An antibody Fv against a Spirochaetota HPt domain-containing protein

The surface this antibody covers is a helical face of an HPt domain-containing protein from Spirochaetota. Aliphatic side chains lie there among glutamates and lysines, which offer both charged tips and nonpolar stems to a partner.

Target sequence: MDANDIFKGMEGIRKEYLINILEQGEKIKTLFLDGNIQNHLPEIRTFAHQISGSGSSYGFEFITEAGRSISSGVKNEEYQDTLKIIQNLLVKIKETVKTL

Starting Fv: VH: EVQLLESGGGLVQPGGSLRLSCAASGFTDDVYYLSWVRQAPGKGLEWVSAISVYLGSIYYADSVKGRFTISRDNSKNTLYLQMNSLRAEDTAVYYCARQTISTFFSFDLWGRGTLVTVSS VL: QSVLTQPPSVSAAPGQKVTISCSGSSSIIGFLEISWYQQLPGTAPKLLIYDNDERPSGIPDRFSGSKSGTSATLGITGLQTGDEADYYCGTNGGAPGHVVFGGGTKLTVL

Predicted starting complex, target first:
Amino acid sequence: MDANDIFKGMEGIRKEYLINILEQGEKIKTLFLDGNIQNHLPEIRTFAHQISGSGSSYGFEFITEAGRSISSGVKNEEYQDTLKIIQNLLVKIKETVKTL
Amino acid sequence: EVQLLESGGGLVQPGGSLRLSCAASGFTDDVYYLSWVRQAPGKGLEWVSAISVYLGSIYYADSVKGRFTISRDNSKNTLYLQMNSLRAEDTAVYYCARQTISTFFSFDLWGRGTLVTVSS
Amino acid sequence: QSVLTQPPSVSAAPGQKVTISCSGSSSIIGFLEISWYQQLPGTAPKLLIYDNDERPSGIPDRFSGSKSGTSATLGITGLQTGDEADYYCGTNGGAPGHVVFGGGTKLTVL
Repeated sequence: MDANDIFKGMEGIRKEYLINILEQGEKIKTLFLDGNIQNHLPEIRTFAHQISGSGSSYGFEFITEAGRSISSGVKNEEYQDTLKIIQNLLVKIKETVKTL
Repeated sequence: EVQLLESGGGLVQPGGSLRLSCAASGFTDDVYYLSWVRQAPGKGLEWVSAISVYLGSIYYADSVKGRFTISRDNSKNTLYLQMNSLRAEDTAVYYCARQTISTFFSFDLWGRGTLVTVSS
Repeated sequence: QSVLTQPPSVSAAPGQKVTISCSGSSSIIGFLEISWYQQLPGTAPKLLIYDNDERPSGIPDRFSGSKSGTSATLGITGLQTGDEADYYCGTNGGAPGHVVFGGGTKLTVL
């Protein structure tokens, strides 16, 4: 097994992680636009917890930081600011996937 | 050359079944969904179903949940739509379409479509 | 109950400019990416604009996209008779891969 095979395997795992977070995050973003955000808070909190616990492990500190900011924004009922954080996160994920 | 080619459309009675196929060829490595989008005669576009080729995740429009099943044969790079319990309102041209991350999951490639007519 | 609303038709003369609107809530227009599709008579749709204002390769720069407030706009300059088509806007429908389309706008070049 040469170094190129190892790097391809690790890039594939990191790319899969990013795409999974992107899919979840796009759904979460639209939940904020639903007029009944209170019905979606558990799902949004779960998302924030999952990405804050995993981003750094895959080498994506910006994902961990976004997860903490989303959690804080939901707790403090700062929904418009939190939606902007989610939008910026998803844009950066899309850009990062293109480089891999 | 990158192409999508649908087949399997035809005339079927209400309550019947039909299976659509979409052969995909020439794709490079990119993050994408394969989707079915339909267009009733004289009407607009309606998304039906998608599969994430990278993750295998599957999604349906509410109007078809429980009646339609999307699937993919990875070895043949072929997308399927199994349509059961067909209704008159399912009459449409069915397009196979691709959504890549490069175009922010817009429908950047479309097949020619295949016509499904549900009529007594 | 369309999420995105388009005028049913617009018209303009060859060589002129036309705009096609796609109206939605300020939240949808402000935070979701808008795409535009052209469907020539008897053919499949084709992507014209993605991510509000980006053109895929092969789409000439006389097609442009923009958005502001509650509306997204497709602009077409230097109109040609070959531009007669139906035009659809689309946006994220809440599930991965899900796109919600506007009702479509028929462009006539007179």

Numbering is sequential along each chain, and antibody residues are labelled heavy or light. All structures and binding effects described here come from computation, and none has been measured.

At the start, heavy Tyr33, Ser52 and Tyr59 converge in hydrogen bonds on target Glu23. The third heavy loop lies against target Leu22, Lys94 and Val97, while the light chain reaches target Lys29, Leu33 and Leu83. Each candidate is made from the running best and compared with it.

The first candidate combines heavy p.Leu55Asn and heavy p.Phe104Asp. The leucine rests against target Glu16, Ile19, Asn20 and Glu23, and the phenylalanine against target Lys94. Computed binding goes down sharply. No reliable pose emerges, and although both mutations replace nonpolar contact surface, their effects cannot be separated here.

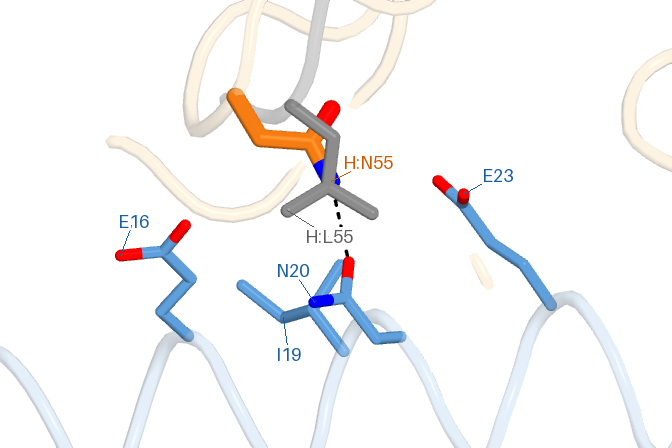
Heavy p.Leu55Asn is shown beside target Glu16, Ile19, Asn20 and Glu23, with the old side chain gray, the new one orange and target residues blue. These views use one predicted model apiece and draw its polar contacts as dashes; the discussion ignores those that don't recur across predictions.

Heavy p.Phe104Gly removes the ring that leans on target Lys94. This is predicted to improve binding, and the candidate becomes the running best. Glycine only grazes the lysine, but light Phe31 gains a backbone hydrogen bond to target Gln87, and light Glu33 no longer sits close to the like-charged target Glu26. Losing the ring may let the Fv settle more comfortably.

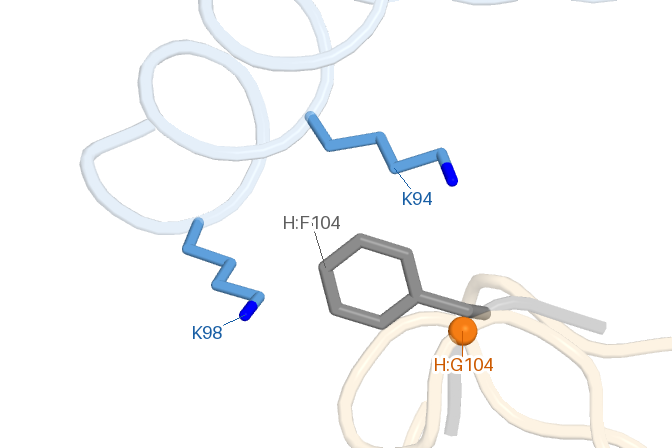
Heavy p.Phe104Gly is shown with target Lys94 and Lys98.

Heavy p.Ile101Asn comes paired with light p.Leu32Ala. The isoleucine touches target Lys94, Val97 and Lys98, and the leucine touches target Lys29 and Leu33. The candidate is a far poorer predicted binder and cannot be placed with confidence. Lost hydrophobic packing at either site could be responsible.

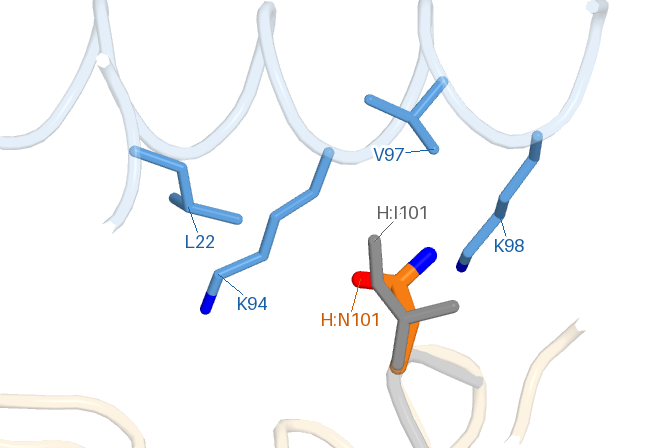
Heavy p.Ile101Asn is overlaid on the earlier pose, near target Leu22, Lys94, Val97 and Lys98.

Heavy p.Leu55Asn now appears alone, replacing a leucine that covers target Ile19, Asn20 and Glu23. It underperforms badly in silico. Asparagine hydrogen-bonds to target Glu23, while a salt bridge between heavy Asp30 and target Lys15 disappears. The added polar bond apparently cannot repay the lost packing and charge pairing.

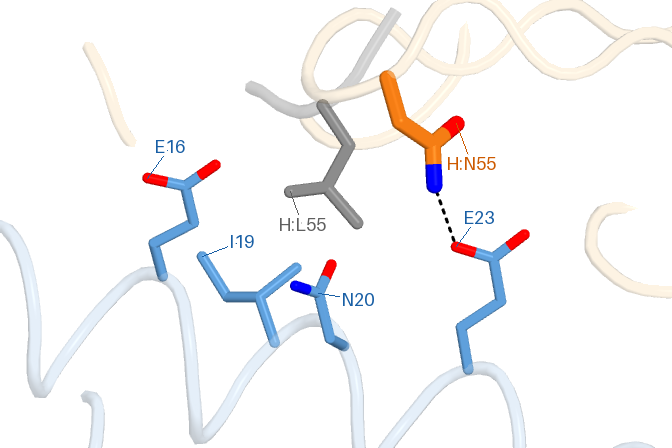
Heavy p.Leu55Asn appears among target Glu16, Ile19, Asn20 and Glu23.

Heavy p.Tyr33Leu, in the first heavy loop, replaces a hydrogen-bond partner of target Glu23. Computed binding goes down. Leucine finds no stable contact, and heavy Ser57 also loses its bond to that glutamate, suggesting that an aliphatic side chain supports this polar cluster poorly.

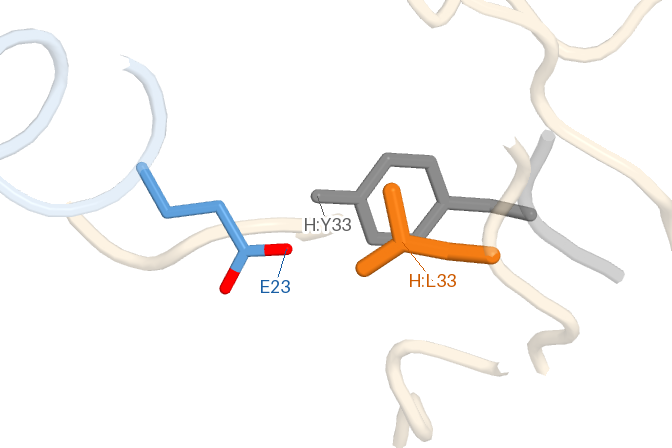
Heavy p.Tyr33Leu is drawn with target Glu23.

Light p.Ile28Asn and light p.His98Ala alter two residues with no lasting hold on the target. Together they give a better predicted binder, and both are carried forward. Light Asn28 now lies against target Leu33, while light Ala98 remains out of contact. The new contact is a plausible cause, but neither mutation is tested alone.

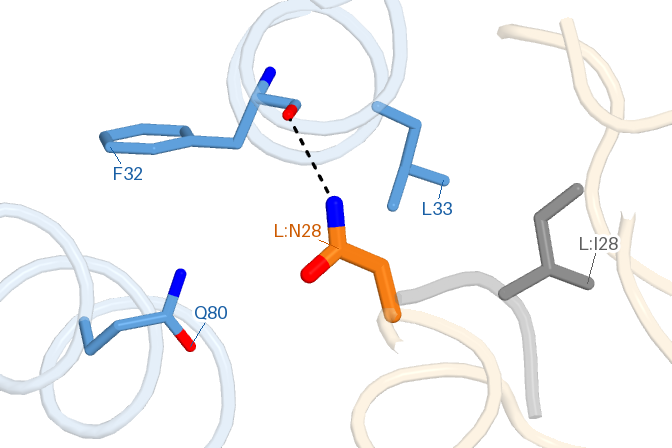
Light p.Ile28Asn is shown near target Phe32, Leu33 and Gln80.

Light p.Phe31Asn exchanges a ring in the first light loop that spans target Gln80, Leu83 and Lys84. The mutation is predicted to impair binding severely. Asparagine makes a backbone hydrogen bond to target Gln87 but packs only against target Leu83, and light Pro96 leaves target Glu23 and Glu26. This patch probably needs the ring's broad nonpolar face.

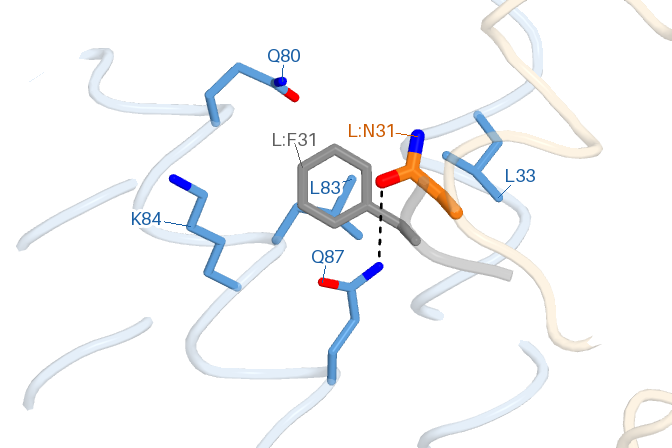
Light p.Phe31Asn appears with target Leu33, Gln80, Leu83, Lys84 and Gln87.

Heavy p.Tyr33Asp replaces the tyrosine that both bonds to and rests on target Glu23. Computed binding goes down steeply, leaving no dependable pose. A short carboxylate would presumably give up those contacts and repel the glutamate as well.

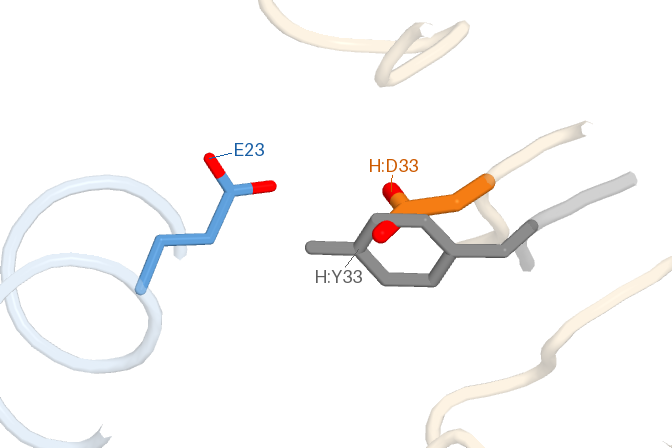
Heavy p.Tyr33Asp is shown beside target Glu23.

Heavy p.Asp30Ala trims the side chain that forms a salt bridge with target Lys15. The result is a much poorer predicted binder. Alanine scarcely reaches the lysine, and light Phe31 loses contact with target Lys84. The charge pair seems to secure this edge of the interface.

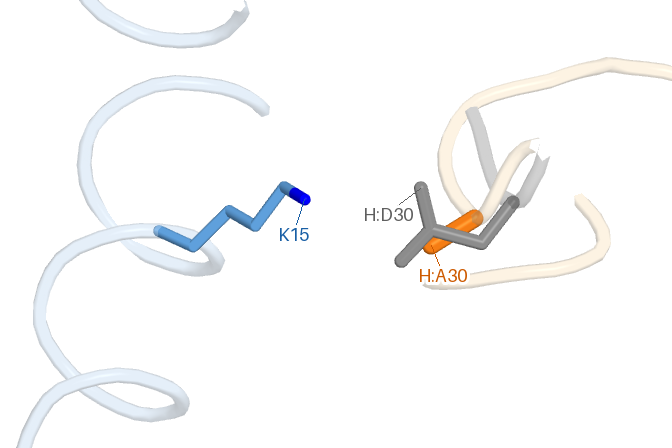
Heavy p.Asp30Ala is drawn with target Lys15.

Light p.Gly93Tyr adds a side chain in the third light loop, where glycine just brushes target Thr30. The candidate outperforms the running best in silico and takes its place. Tyrosine lies across target Thr30 and Leu33 and hydrogen-bonds to target Asp34, while light Asn28 gains a bond to the backbone of target Leu33. These additions likely outweigh the contact lost between light Pro96 and target Glu26.

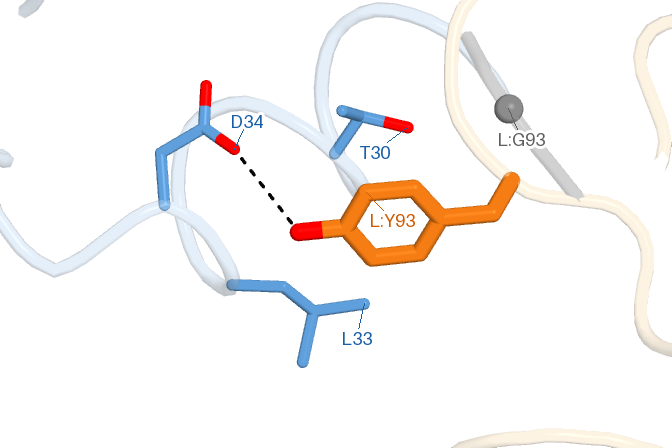
Light p.Gly93Tyr appears beside target Thr30, Leu33 and Asp34.

Heavy p.Ser52Thr and light p.Pro96Phe enlarge two neighbours of target Glu23. The serine hydrogen-bonds to it, and the proline touches both it and target Lys27. The pair is predicted to impair binding greatly, and the pose becomes uncertain. Crowding from either side chain, or a loop loosened by losing proline, might be the cause.

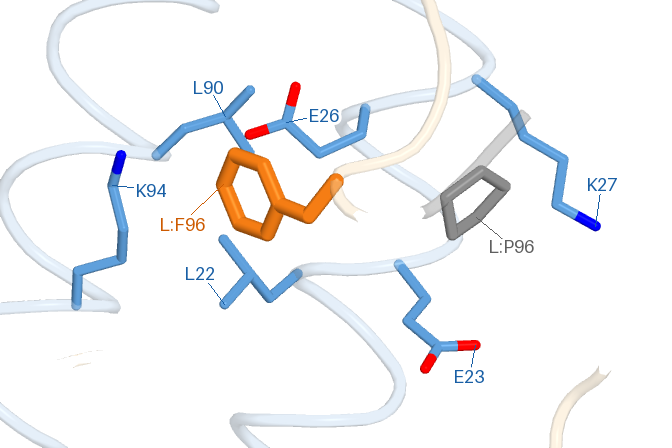
Light p.Pro96Phe is superimposed on the earlier pose, near target Leu22, Glu23, Glu26 and Lys27.

Heavy p.Phe107Leu changes a third-loop residue with no persistent target contact. Computed binding is essentially unchanged, and the mutation is not kept. Leucine also stays clear of the target. Heavy Tyr33 loses its packing with target Glu23, as does light Tyr93 with target Thr30, apparently at little cost.

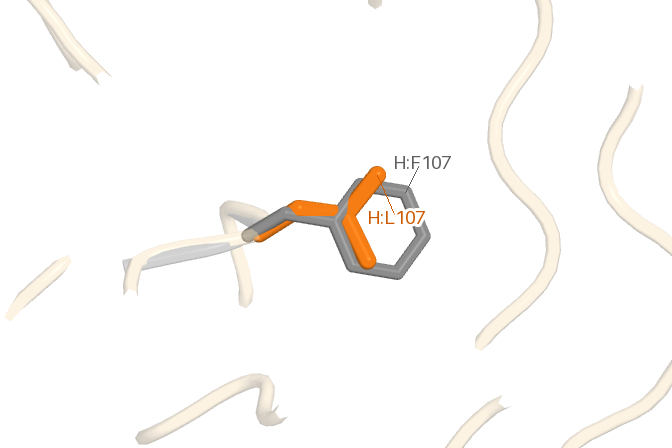
Heavy p.Phe107Leu is shown with no target residue near enough to draw.

Heavy p.Val31Asn puts an amide where valine meets target Ile19. This candidate underperforms by a wide margin in silico. Asparagine contacts target Lys15 instead, and heavy Asp30 loses its salt bridge to that lysine, amid gains and losses farther away. The valine's nonpolar contact may hold the first heavy loop in register.

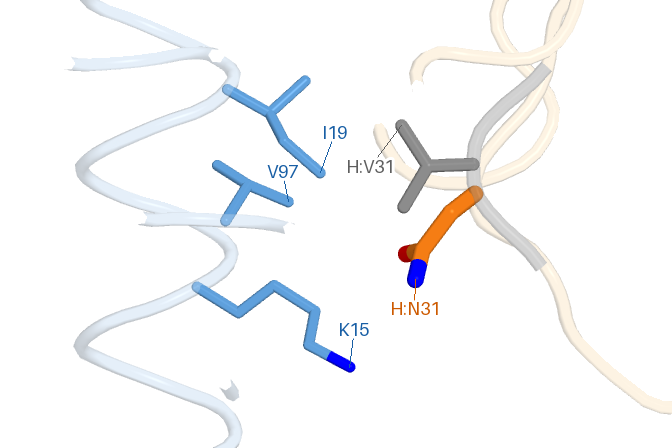
Heavy p.Val31Asn is drawn with target Lys15, Ile19 and Val97.

Heavy p.Tyr33Ser is combined with light p.Leu32Phe, changing residues that touch target Glu23 and Leu33, respectively. Computed binding goes down a long way. Phenylalanine reaches target Lys29 and Leu33, but serine makes no steady contact, and heavy Tyr59, Ile101 and Phe105 each lose some packing. The missing tyrosine is a reasonable suspect, though either mutation may contribute.

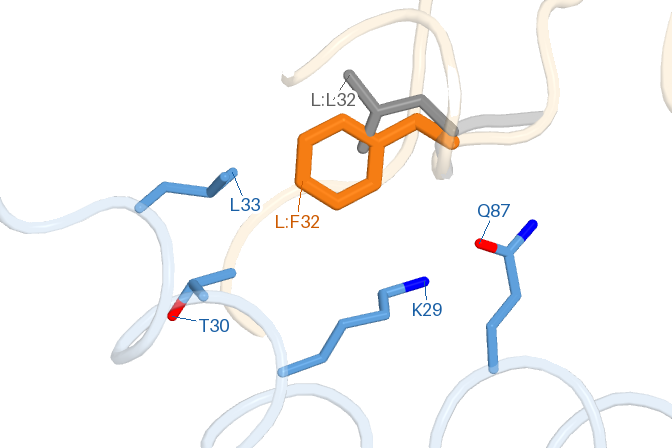
Light p.Leu32Phe appears among target Lys29, Thr30, Leu33 and Gln87.

Light p.Leu32Arg introduces a charge where leucine rests on target Leu33. The candidate is a poorer predicted binder. Arginine lies against target Lys29 instead, and light Asn28 loses its hold on target Leu33 too. Trading a nonpolar partner for a neighbour of like charge is probably unfavorable.

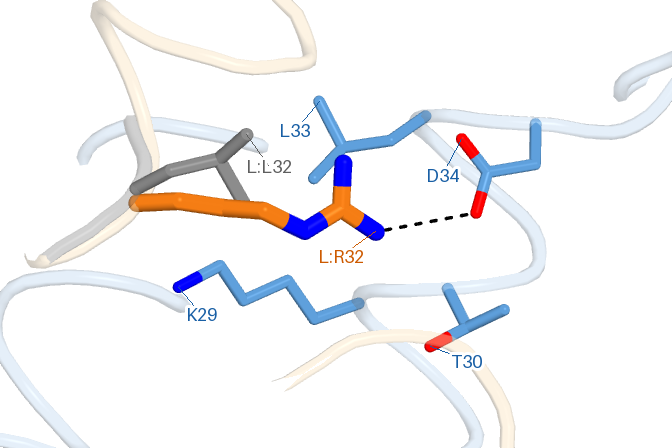
Light p.Leu32Arg is shown with target Lys29, Thr30, Leu33 and Asp34.

Heavy p.Ser102Arg lengthens a residue in glancing contact with target Lys98. Predicted binding stays about level, so serine is retained. Arginine hardly touches the lysine either, which suggests that its charge can escape into solvent.

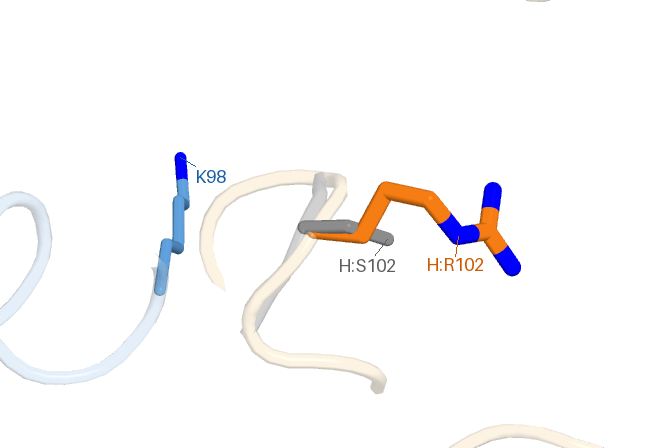
Heavy p.Ser102Arg is drawn beside target Lys98.

Heavy p.Tyr33His substitutes a smaller ring for the tyrosine bonded to and packed against target Glu23. It roughly matches the running best in silico and is not adopted. Histidine only skims the glutamate, and heavy Tyr59 and Ile101 lose some packing, so the contacts do not explain this tolerance. An aromatic ring may matter more here than the hydrogen bond.

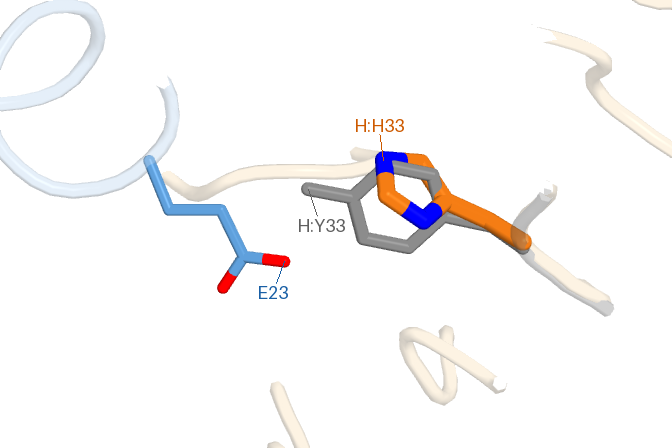
Heavy p.Tyr33His appears with target Glu23.

The overall best design carries heavy p.Phe104Gly with light p.Ile28Asn, p.Gly93Tyr and p.His98Ala. It is a far better predicted binder than the starting Fv, and its interface is modelled with confidence.

Final Fv: VH: EVQLLESGGGLVQPGGSLRLSCAASGFTDDVYYLSWVRQAPGKGLEWVSAISVYLGSIYYADSVKGRFTISRDNSKNTLYLQMNSLRAEDTAVYYCARQTISTGFSFDLWGRGTLVTVSS VL: QSVLTQPPSVSAAPGQKVTISCSGSSSNIGFLEISWYQQLPGTAPKLLIYDNDERPSGIPDRFSGSKSGTSATLGITGLQTGDEADYYCGTNYGAPGAVVFGGGTKLTVL

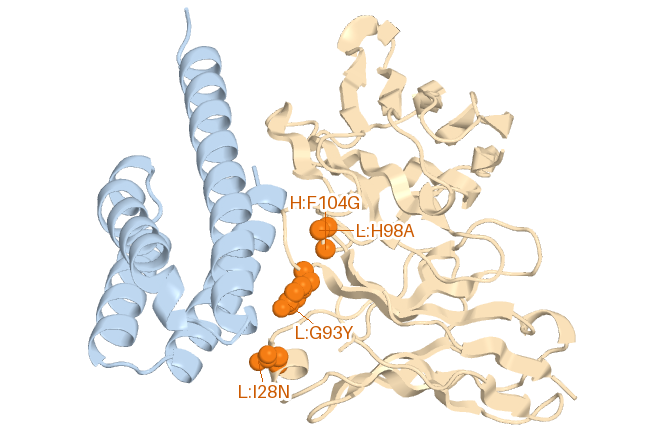
The final complex is shown with the target pale blue, the antibody pale orange and side chains that differ from the start as orange spheres.

The predictions favor a binder that surrounds target Glu23 with neutral hydrogen-bond donors, here heavy Tyr33, Ser52, Ser57 and Tyr59. At heavy position 33, histidine is the only tolerated replacement among those tried. Beside this cluster they favor nonpolar heavy Val31 and Leu55 over target Ile19, and acidic heavy Asp30 opposite target Lys15. Heavy Ile101 and Phe105 cover the patch around target Lys94, although neither is tested alone, and glycine is preferred to phenylalanine at heavy position 104.

On the light chain, the predictions favor the ring of Phe31 against target Leu83 and Lys84. Light Asn28, Leu32 and Tyr93 gather around target Leu33, with the tyrosine also bonding to target Asp34. The changes to avoid are asparagine in place of the nonpolar contacts, loss of the salt bridge to target Lys15, an acid facing target Glu23, arginine beside target Lys29 and, less certainly, extra bulk around the central glutamate.